The target is a helix-turn-helix domain protein from Rhodopseudomonas, and its sequence may represent just one domain of the full protein.

Target sequence: MTSPIEKPAAAGLPRATKDRIATIRYIDSRIAARLRVARIEAGLSQEKTAEALGLSFQQVQKYESGKNRISPGKLAVLAALYGKPIASFYHELEQPPATTSRDLVERVLESRTGRRMVLGFLGCGDDDQVVAADVVERFACRAARQLAQAAE

The starting design, a 66-residue minibinder with three helices: GVESAKKYLISQANSARESGEITDAQFEAFAADIKSDAKDVKNDDDYVEWILESLILIAIIAERNQ

Predicted starting complex, target first:
Amino acid sequence: MTSPIEKPAAAGLPRATKDRIATIRYIDSRIAARLRVARIEAGLSQEKTAEALGLSFQQVQKYESGKNRISPGKLAVLAALYGKPIASFYHELEQPPATTSRDLVERVLESRTGRRMVLGFLGCGDDDQVVAADVVERFACRAARQLAQAAE
Amino acid sequence: GVESAKKYLISQANSARESGEITDAQFEAFAADIKSDAKDVKNDDDYVEWILESLILIAIIAERNQ
Repeated sequence: MTSPIEKPAAAGLPRATKDRIATIRYIDSRIAARLRVARIEAGLSQEKTAEALGLSFQQVQKYESGKNRISPGKLAVLAALYGKPIASFYHELEQPPATTSRDLVERVLESRTGRRMVLGFLGCGDDDQVVAADVVERFACRAARQLAQAAE
Repeated sequence: GVESAKKYLISQANSARESGEITDAQFEAFAADIKSDAKDVKNDDDYVEWILESLILIAIIAERNQ
């Protein structure tokens, strides 16, 4: 009864080497983002982290932004400093999730409504920007609660 | 501007601290990052991402403390 007509589109698939390079870049960027989260979770500033490990403040910044790849040895030392198992920096990195901060920004800018929101925000004076951010945050919290309730 | 966004982000983190969702140390680390970022956020390409990423960061920390 099932039809084989709807096979996945296979034309133009990148070579296996390109797929591996994209995966490596994704994993590196996710490790960098996870380092920042883990540091703040541990209650450490970039300066204190640098002092604790004999790194420069700029090195810590570059690891967290992905401008410098972090060596496995430095990752292990930072993981220990933050009280995190080193494996936690690698978990669930098989494919990019749609919910990365970069993906969220791209999603906002894809829609006419999102672009209008961003341009309007940038056009406001500082006090009005604070009010606009408060309003948007309240809607986001309401939406997140509705999603959590639906998942029950 | 950047100064209004900085004030807003710090106030959201402070609200999370006052409600017990994040610790004082976590708040101070976050606030230090926002103050440092504000000195360097002069590239309009990163402005919207900075605000959204920072809000998501507060939410992640609060959730992990649960």

The target's site includes a helix bearing Arg36, Val37, Arg39, Ile40 and Glu41, the loop from Gly43 to Ser45, and a later helical region running from Val105 to Leu122. All structures and outcomes here are computed, and none has been measured in a laboratory. Each mutant is made from the best design so far, the current lead, and is compared with it. Every replacement is in the binder.

What happens with proline in place of Asp33, phenylalanine in place of Tyr47 and tyrosine in place of Leu52? Predicted affinity falls sharply, and the mutant cannot be placed reliably on the target. Asp33, in the second helix, had formed salt bridges with the target's Arg36 and Arg39. Proline removes that charge and tends to break helices, though a bulkier residue 52 might also crowd the target's Val105.

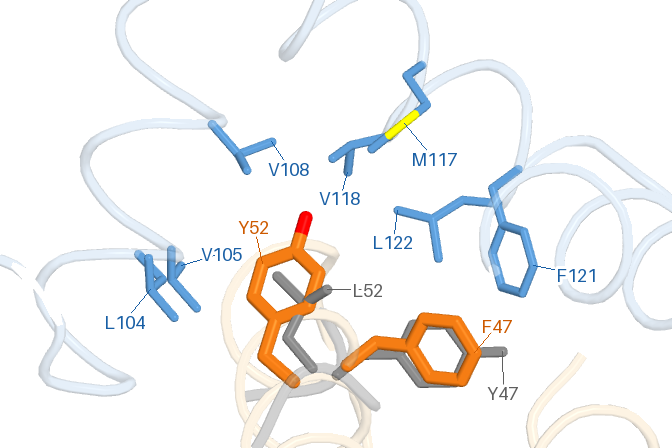
Tyr52 and Phe47 are laid onto the earlier pose near the target's Val105, Val118 and Leu122, with old side chains gray, new ones orange and target residues blue. Dashes in these pictures mark polar contacts in a single prediction; a bond that most other predictions lack is treated as absent in the text.

How does the binder fare with isoleucine in place of Ala29 and threonine in place of Ser36, Asp37 and Val48? The result is a large predicted loss, with no dependable binding arrangement. Ala29 had rested against the target's Ile40, Gly43 and Leu44, and Asp37 had paired with its Arg36. That charge is gone, and all the new side chains branch close to the backbone, which may strain the helices.

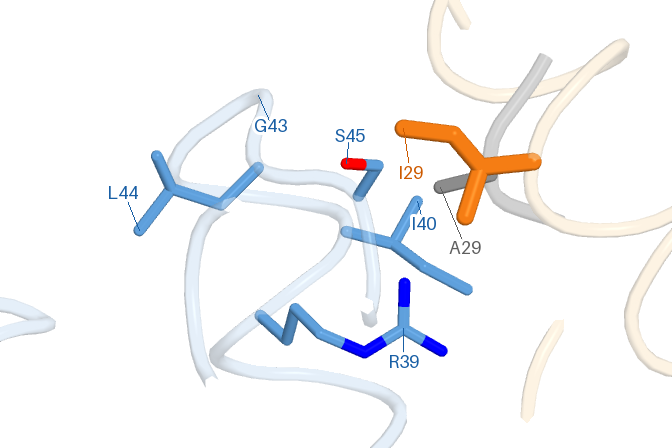
Isoleucine in place of Ala29 is shown with the target's Ile40, Gly43 and Leu44.

What comes of threonine in place of Gly1, lysine in place of Ser4 and Gln12, and phenylalanine in place of Ile56? The combination is predicted to be harmless but no improvement, so it is not kept. The first three positions make no lasting contact before or after. In the third helix, residue 56 trades the target's Ser101 for its Val105 and Leu109, a hydrophobic contact that brings no evident gain.

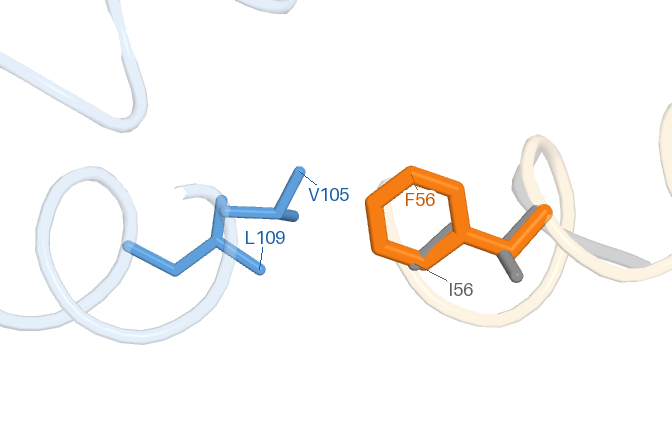
Phenylalanine in place of Ile56 is shown with the target's Val105 and Leu109, the old binder laid onto the new pose.

What about methionine in place of Gln26, glutamine in place of Asp33 and histidine in place of Arg64? Predicted affinity is lower. Met26 cannot make the old hydrogen bond to the backbone of the target's Glu41. Gln33 hydrogen-bonds to the target's Arg39 and Gln46, and His64 to its Glu41, but both positions lose their salt bridges. Neutral hydrogen bonds seem a poor exchange for charge pairing here.

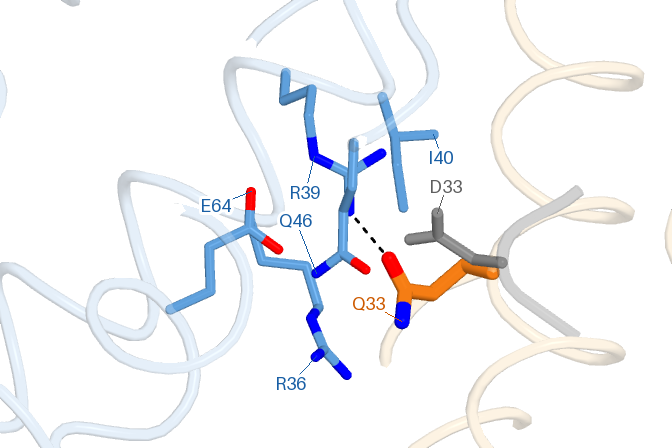
Glutamine in place of Asp33 is shown with the target's Arg36, Arg39 and Gln46.

What is the effect of arginine in place of Glu53 and isoleucine in place of Ala62? Predicted affinity rises, and this mutant becomes the current lead. Neither original residue had a stable contact, and Ile62 still has none. Arg53 lies against the target's Leu109, so it is the likelier contributor. Its positive charge may also suit the target's nearby Glu106 better than glutamate did.

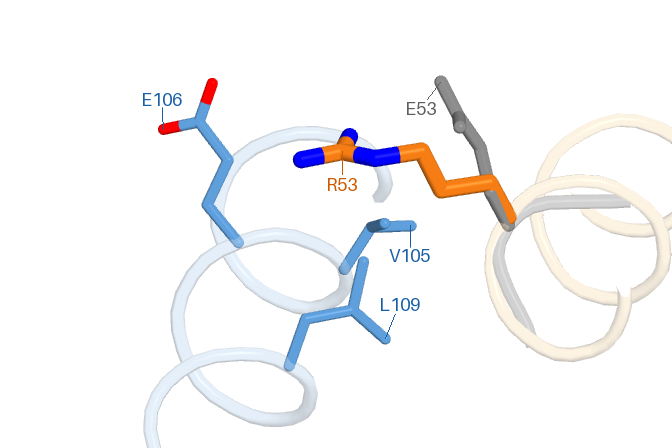
Arginine in place of Glu53 is shown with the target's Val105, Glu106 and Leu109, the old binder laid onto the new pose.

What follows from methionine in place of Val48 and Leu57, with asparagine in place of Glu49? Together they are predicted to be harmful. Met48 only grazes the target, Asn49 gains a hydrogen bond to the target's Arg115, and Met57 keeps leucine's contacts with its Arg36, Val37 and Ile40. The binder's Ile61 loses touch with that same Val37, but the contacts offer little other explanation.

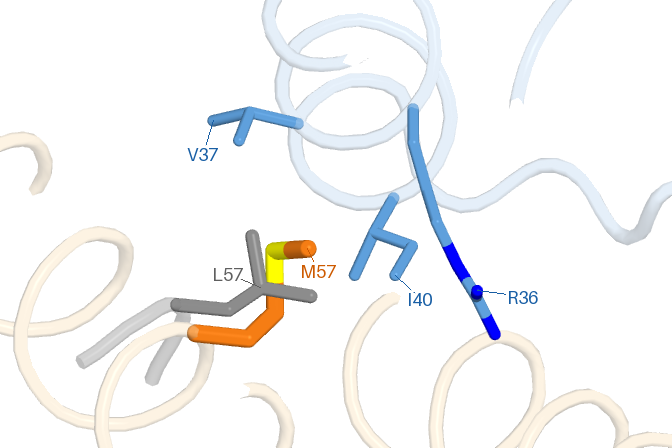
Methionine in place of Leu57 is shown with the target's Arg36, Val37 and Ile40.

What happens with leucine in place of Ala29, arginine in place of Glu49 and glutamate in place of Ile56? This is a predicted gain, and all three enter the current lead. Leu29 keeps alanine's contacts and extends along the target's loop to Ser45. Residue 49, previously unengaged, now pairs with the target's Glu106 and lies on its Leu109. Glu56 gives up the target's Val105 for a salt bridge to its Arg30, though near its like-charged Asp103. The binder also shifts position, so the credit cannot be apportioned.

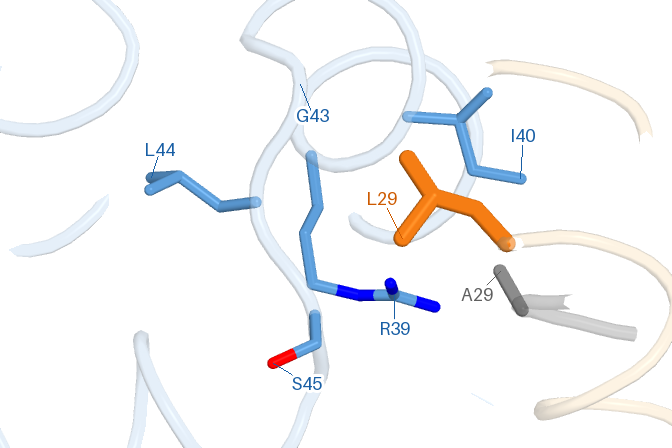
Leucine in place of Ala29 is shown with the target's Ile40, Gly43, Leu44 and Ser45.

How does a mutant fare with isoleucine in place of Tyr8, phenylalanine in place of Leu29, asparagine in place of Asp33 and alanine in place of Val48? Predicted affinity is far lower, and its placement is uncertain. Asparagine resembles aspartate in shape but offers no charge to the target's arginines. Alanine probably cannot fill the space Val48 occupied against the target's Leu109, Val118 and Leu119, and Phe29 may fit the loop poorly.

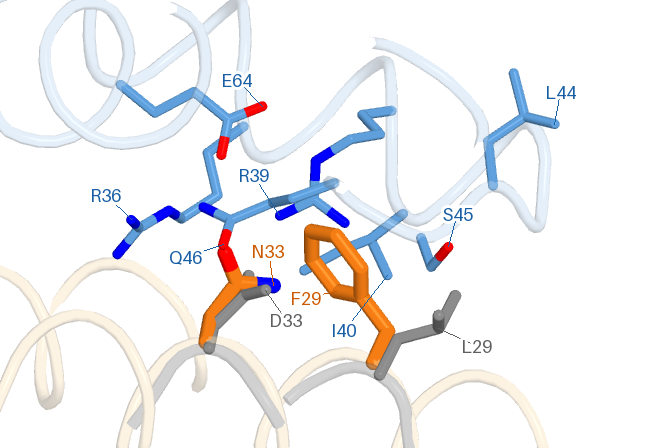
Asn33 and Phe29 are laid onto the earlier pose near the target's Arg36, Arg39, Ile40 and Leu44.

What about glycine in place of Leu29, glutamine in place of Asp33 and lysine in place of Asp40? The predicted loss is large, and no trustworthy complex emerges. Glycine leaves no side chain to cover the target's Ile40 and Leu44, and residue 33 is again neutral. Asp40 had paired with the target's Lys62 and Lys67, which a lysine would be expected to repel.

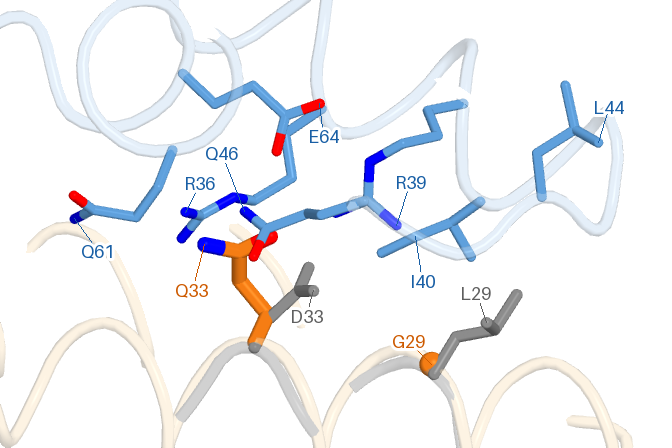
Gln33 and Gly29 are laid onto the earlier pose near the target's Arg36, Arg39, Ile40 and Leu44.

What comes of valine in place of Leu29 and Arg49, with glutamate in place of Ile60? Predicted affinity falls steeply, and the binder settles differently. The shorter Val29 no longer reaches the target's Ser45, while Val49 loses both its Glu106 and its Leu109. Glu60 still touches the target's Val37 but brings a charge to a hydrophobic contact. Each could plausibly contribute.

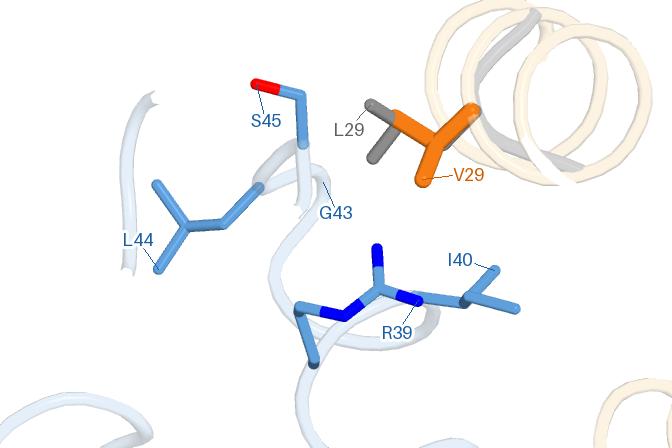
Valine in place of Leu29 is shown with the target's Ile40, Leu44 and Ser45, the old binder laid onto the new pose.

What is the effect of glutamate in place of Asp40, serine in place of Asn43, leucine in place of Tyr47 and valine in place of Ile51? The set is predicted to be helpful and is carried into the current lead. Leu47 and Val51 keep their predecessors' contacts with the target's Leu119 and Leu122, and Ser43 stays unengaged in a loop. Glu40 retains a backbone hydrogen bond with the target's Lys67 but loses the salt bridges. The binder's Tyr8 now meets the target's Phe121, so smaller side chains may let this hydrophobic face fit better, though the contacts do not clearly explain the gain.

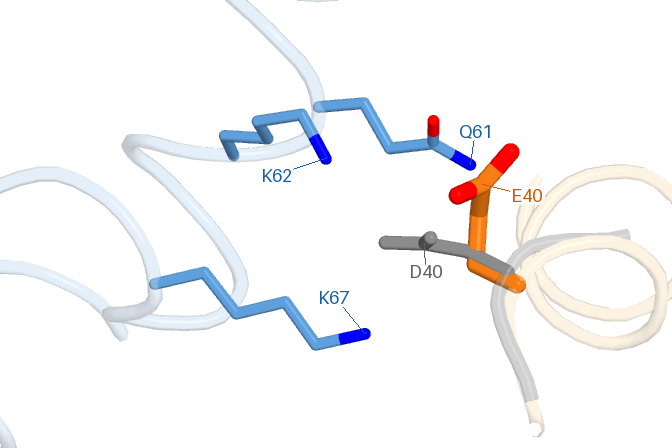
Glutamate in place of Asp40 is shown with the target's Gln61, Lys62 and Lys67.

What follows from glutamine in place of Leu29, tyrosine in place of Asp44 and methionine in place of Arg64? Predicted affinity is much lower. Polar Gln29 touches only the target's Ser45, giving up its Ile40, Gly43 and Leu44. Met64 still lies against the target's Glu41 but cannot form a salt bridge. Tyr44 merely keeps the contact with the target's Leu119, so the other two are likelier causes.

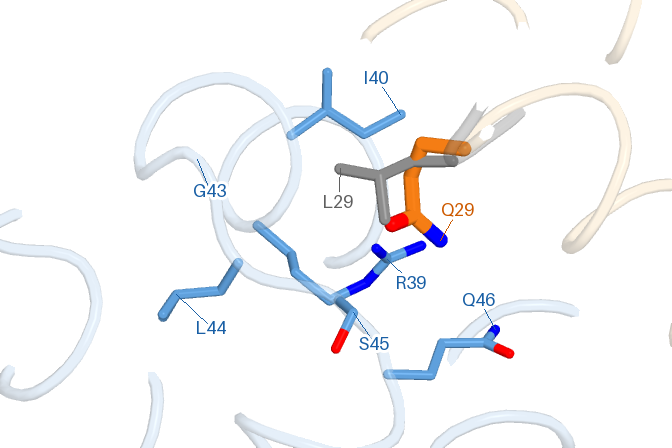
Glutamine in place of Leu29 is shown with the target's Ile40, Leu44 and Ser45.

What happens with glutamate in place of Asp37, methionine in place of Asp44 and glutamine in place of Leu57? The outcome is a predicted loss. Glu37 keeps the salt bridge to the target's Arg36 but approaches its negative Glu64, and Met44 stays on its Leu119. Gln57 adds hydrogen bonds to the target's Arg36 and Glu64 backbone, yet these may not repay the cost of burying a polar group beside its Val37.

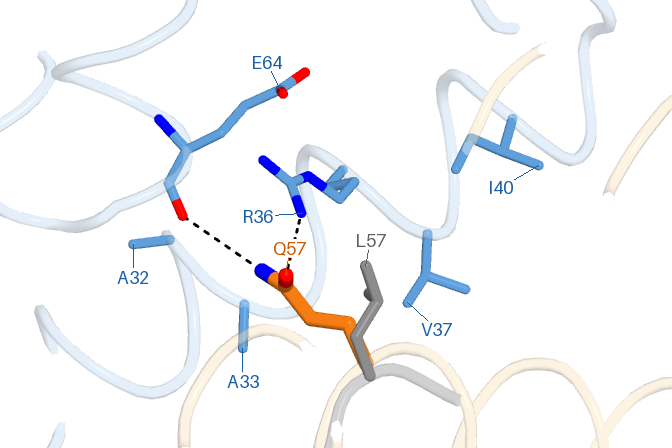
Glutamine in place of Leu57 is shown with the target's Ala33, Arg36, Val37 and Glu64.

How does the binder fare with asparagine in place of Asp33 and methionine in place of Arg64? The pair is predicted to be very harmful, leaving no reliable docking. Both keep roughly the original size while removing a charge, so the salt bridges to the target's Arg36, Arg39 and Glu41 become impossible. This suggests that shape alone is not enough, though it does not show which position matters more.

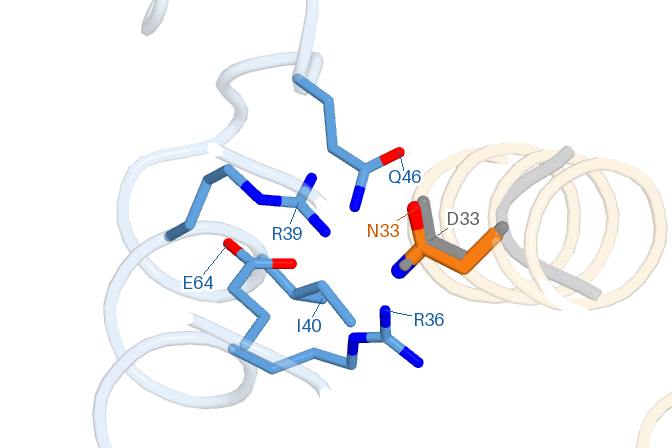
Asparagine in place of Asp33 is shown with the target's Arg36, Arg39 and Glu64.

What about lysine in place of Gln12 and glutamate in place of Arg53? Predicted affinity falls. In the current lead, Arg53 pairs with the target's Asp103 and Glu106 and rests on its Val105. Glu53 finds the target's Arg102 instead but sits near the like charge of its Glu106. Lys12 makes no lasting contact and appeared earlier in a harmless combination, so the charge reversal is the probable cause.

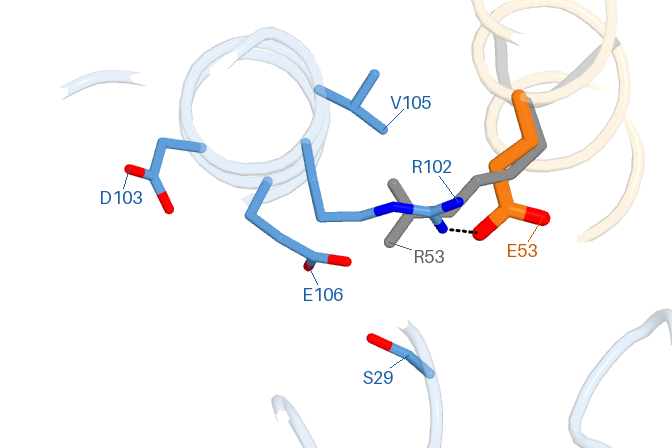
Glutamate in place of Arg53 is shown with the target's Arg102, Asp103 and Glu106.

What comes of serine in place of Asp33, asparagine in place of Asp45, lysine in place of Arg53 and valine in place of Arg64? A large predicted loss follows, with the binder's position left in doubt. Residues 33 and 64 lose their charges, as does residue 45, which had paired with the target's Arg115. Lys53 stays positive, and its own effect cannot be judged amid these changes.

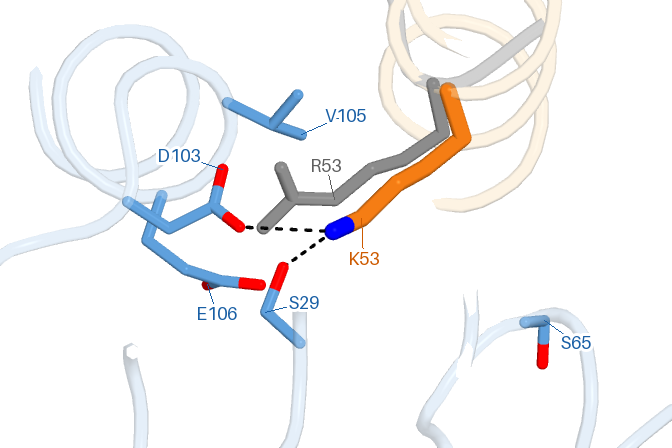
Lysine in place of Arg53 is shown with the target's Asp103, Val105 and Glu106.

What is the effect of phenylalanine in place of Ala5 and lysine in place of Arg64? Predicted affinity is lower. Lys64 preserves the salt bridge to the target's Glu41 and also touches its Val37. Phe5, in the first helix, lies on the target's Leu119 and Leu122, where alanine hardly reached. However, the binder's Tyr8 loses the target's Phe121, and its Asp44 loses the target's Leu119. The ring may crowd its neighbors, or lysine may be an imperfect substitute for arginine.

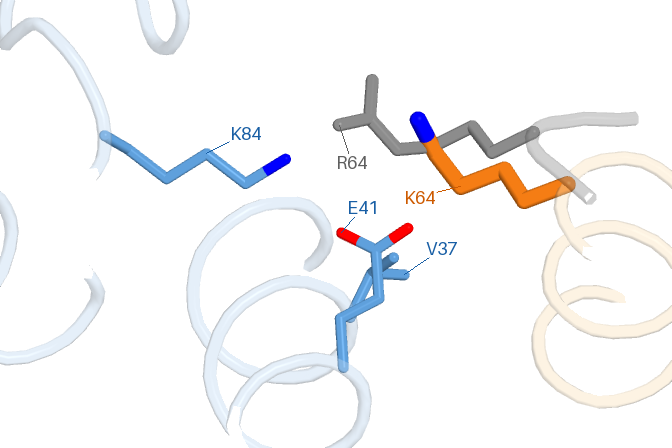
Lysine in place of Arg64 is shown with the target's Val37, Glu41 and Lys84.

What follows from tyrosine in place of Leu29, asparagine in place of Arg49 and proline in place of Leu57? Predicted affinity falls a long way, and the binder shifts. Tyr29 keeps leucine's contacts and adds a hydrogen bond to the backbone of the target's Gly43. Asn49, however, loses the target's Glu106 and Leu109, and Pro57 loses its Val37. Proline may also distort the third helix, whose Val48 and Val51 slip off the target's Val118 and Leu122.

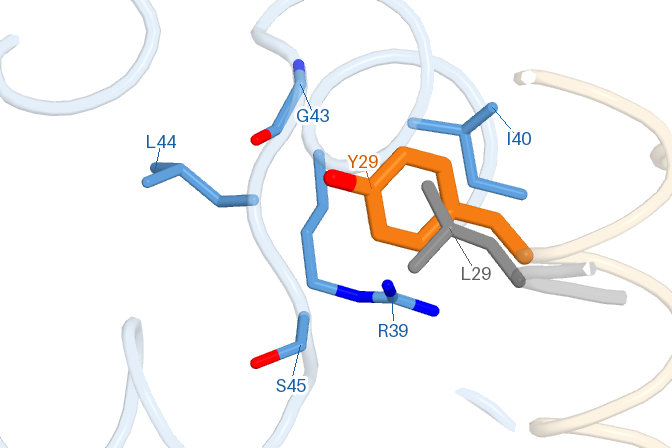
Tyrosine in place of Leu29 is shown with the target's Ile40, Gly43, Leu44 and Ser45.

The best design overall carries Leu29, Glu40, Ser43, Leu47, Arg49, Val51, Arg53, Glu56 and Ile62. Its predicted affinity is far higher than that of the starting design, and its interface is modelled with confidence.

Its sequence: GVESAKKYLISQANSARESGEITDAQFELFAADIKSDAKEVKSDDDLVRWVLRSLELIAIIIERNQ

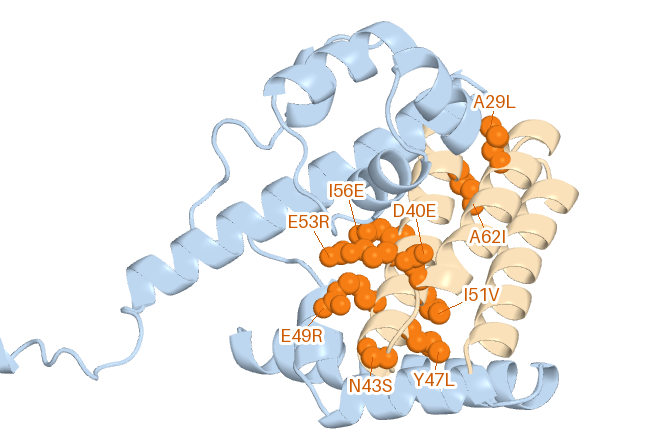
The final complex is shown with the target pale blue, the binder pale orange and side chains that differ from the start as orange spheres.

The predictions favor a binder that matches the target's charges. They favor aspartate at binder positions 33 and 37, facing the target's Arg36 and Arg39, arginines at 49 and 53 for its acidic Asp103 and Glu106 patch, and arginine at 64 for its Glu41. Asp45 supplies a further partner, for the target's Arg115.

They also favor medium-sized hydrophobic side chains. The binder's Leu29 covers the target's Ile40 and adjoining loop, while Leu57, Ile60 and Ile61 meet the target's Val37 and Ile40. The binder's Leu47, Val48, Val51 and Leu52, along with Tyr8, cover the target's hydrophobic face from Val105 to Leu122.

The predictions disfavor removing the charge at binder position 33, 49 or 64, reversing it at 53, putting polar residues on the hydrophobic contacts at 29, 57 or 60, and placing proline within a helix. Because the replacements came in groups, these preferences are inferred from patterns across mutants, and none is established for a single residue alone.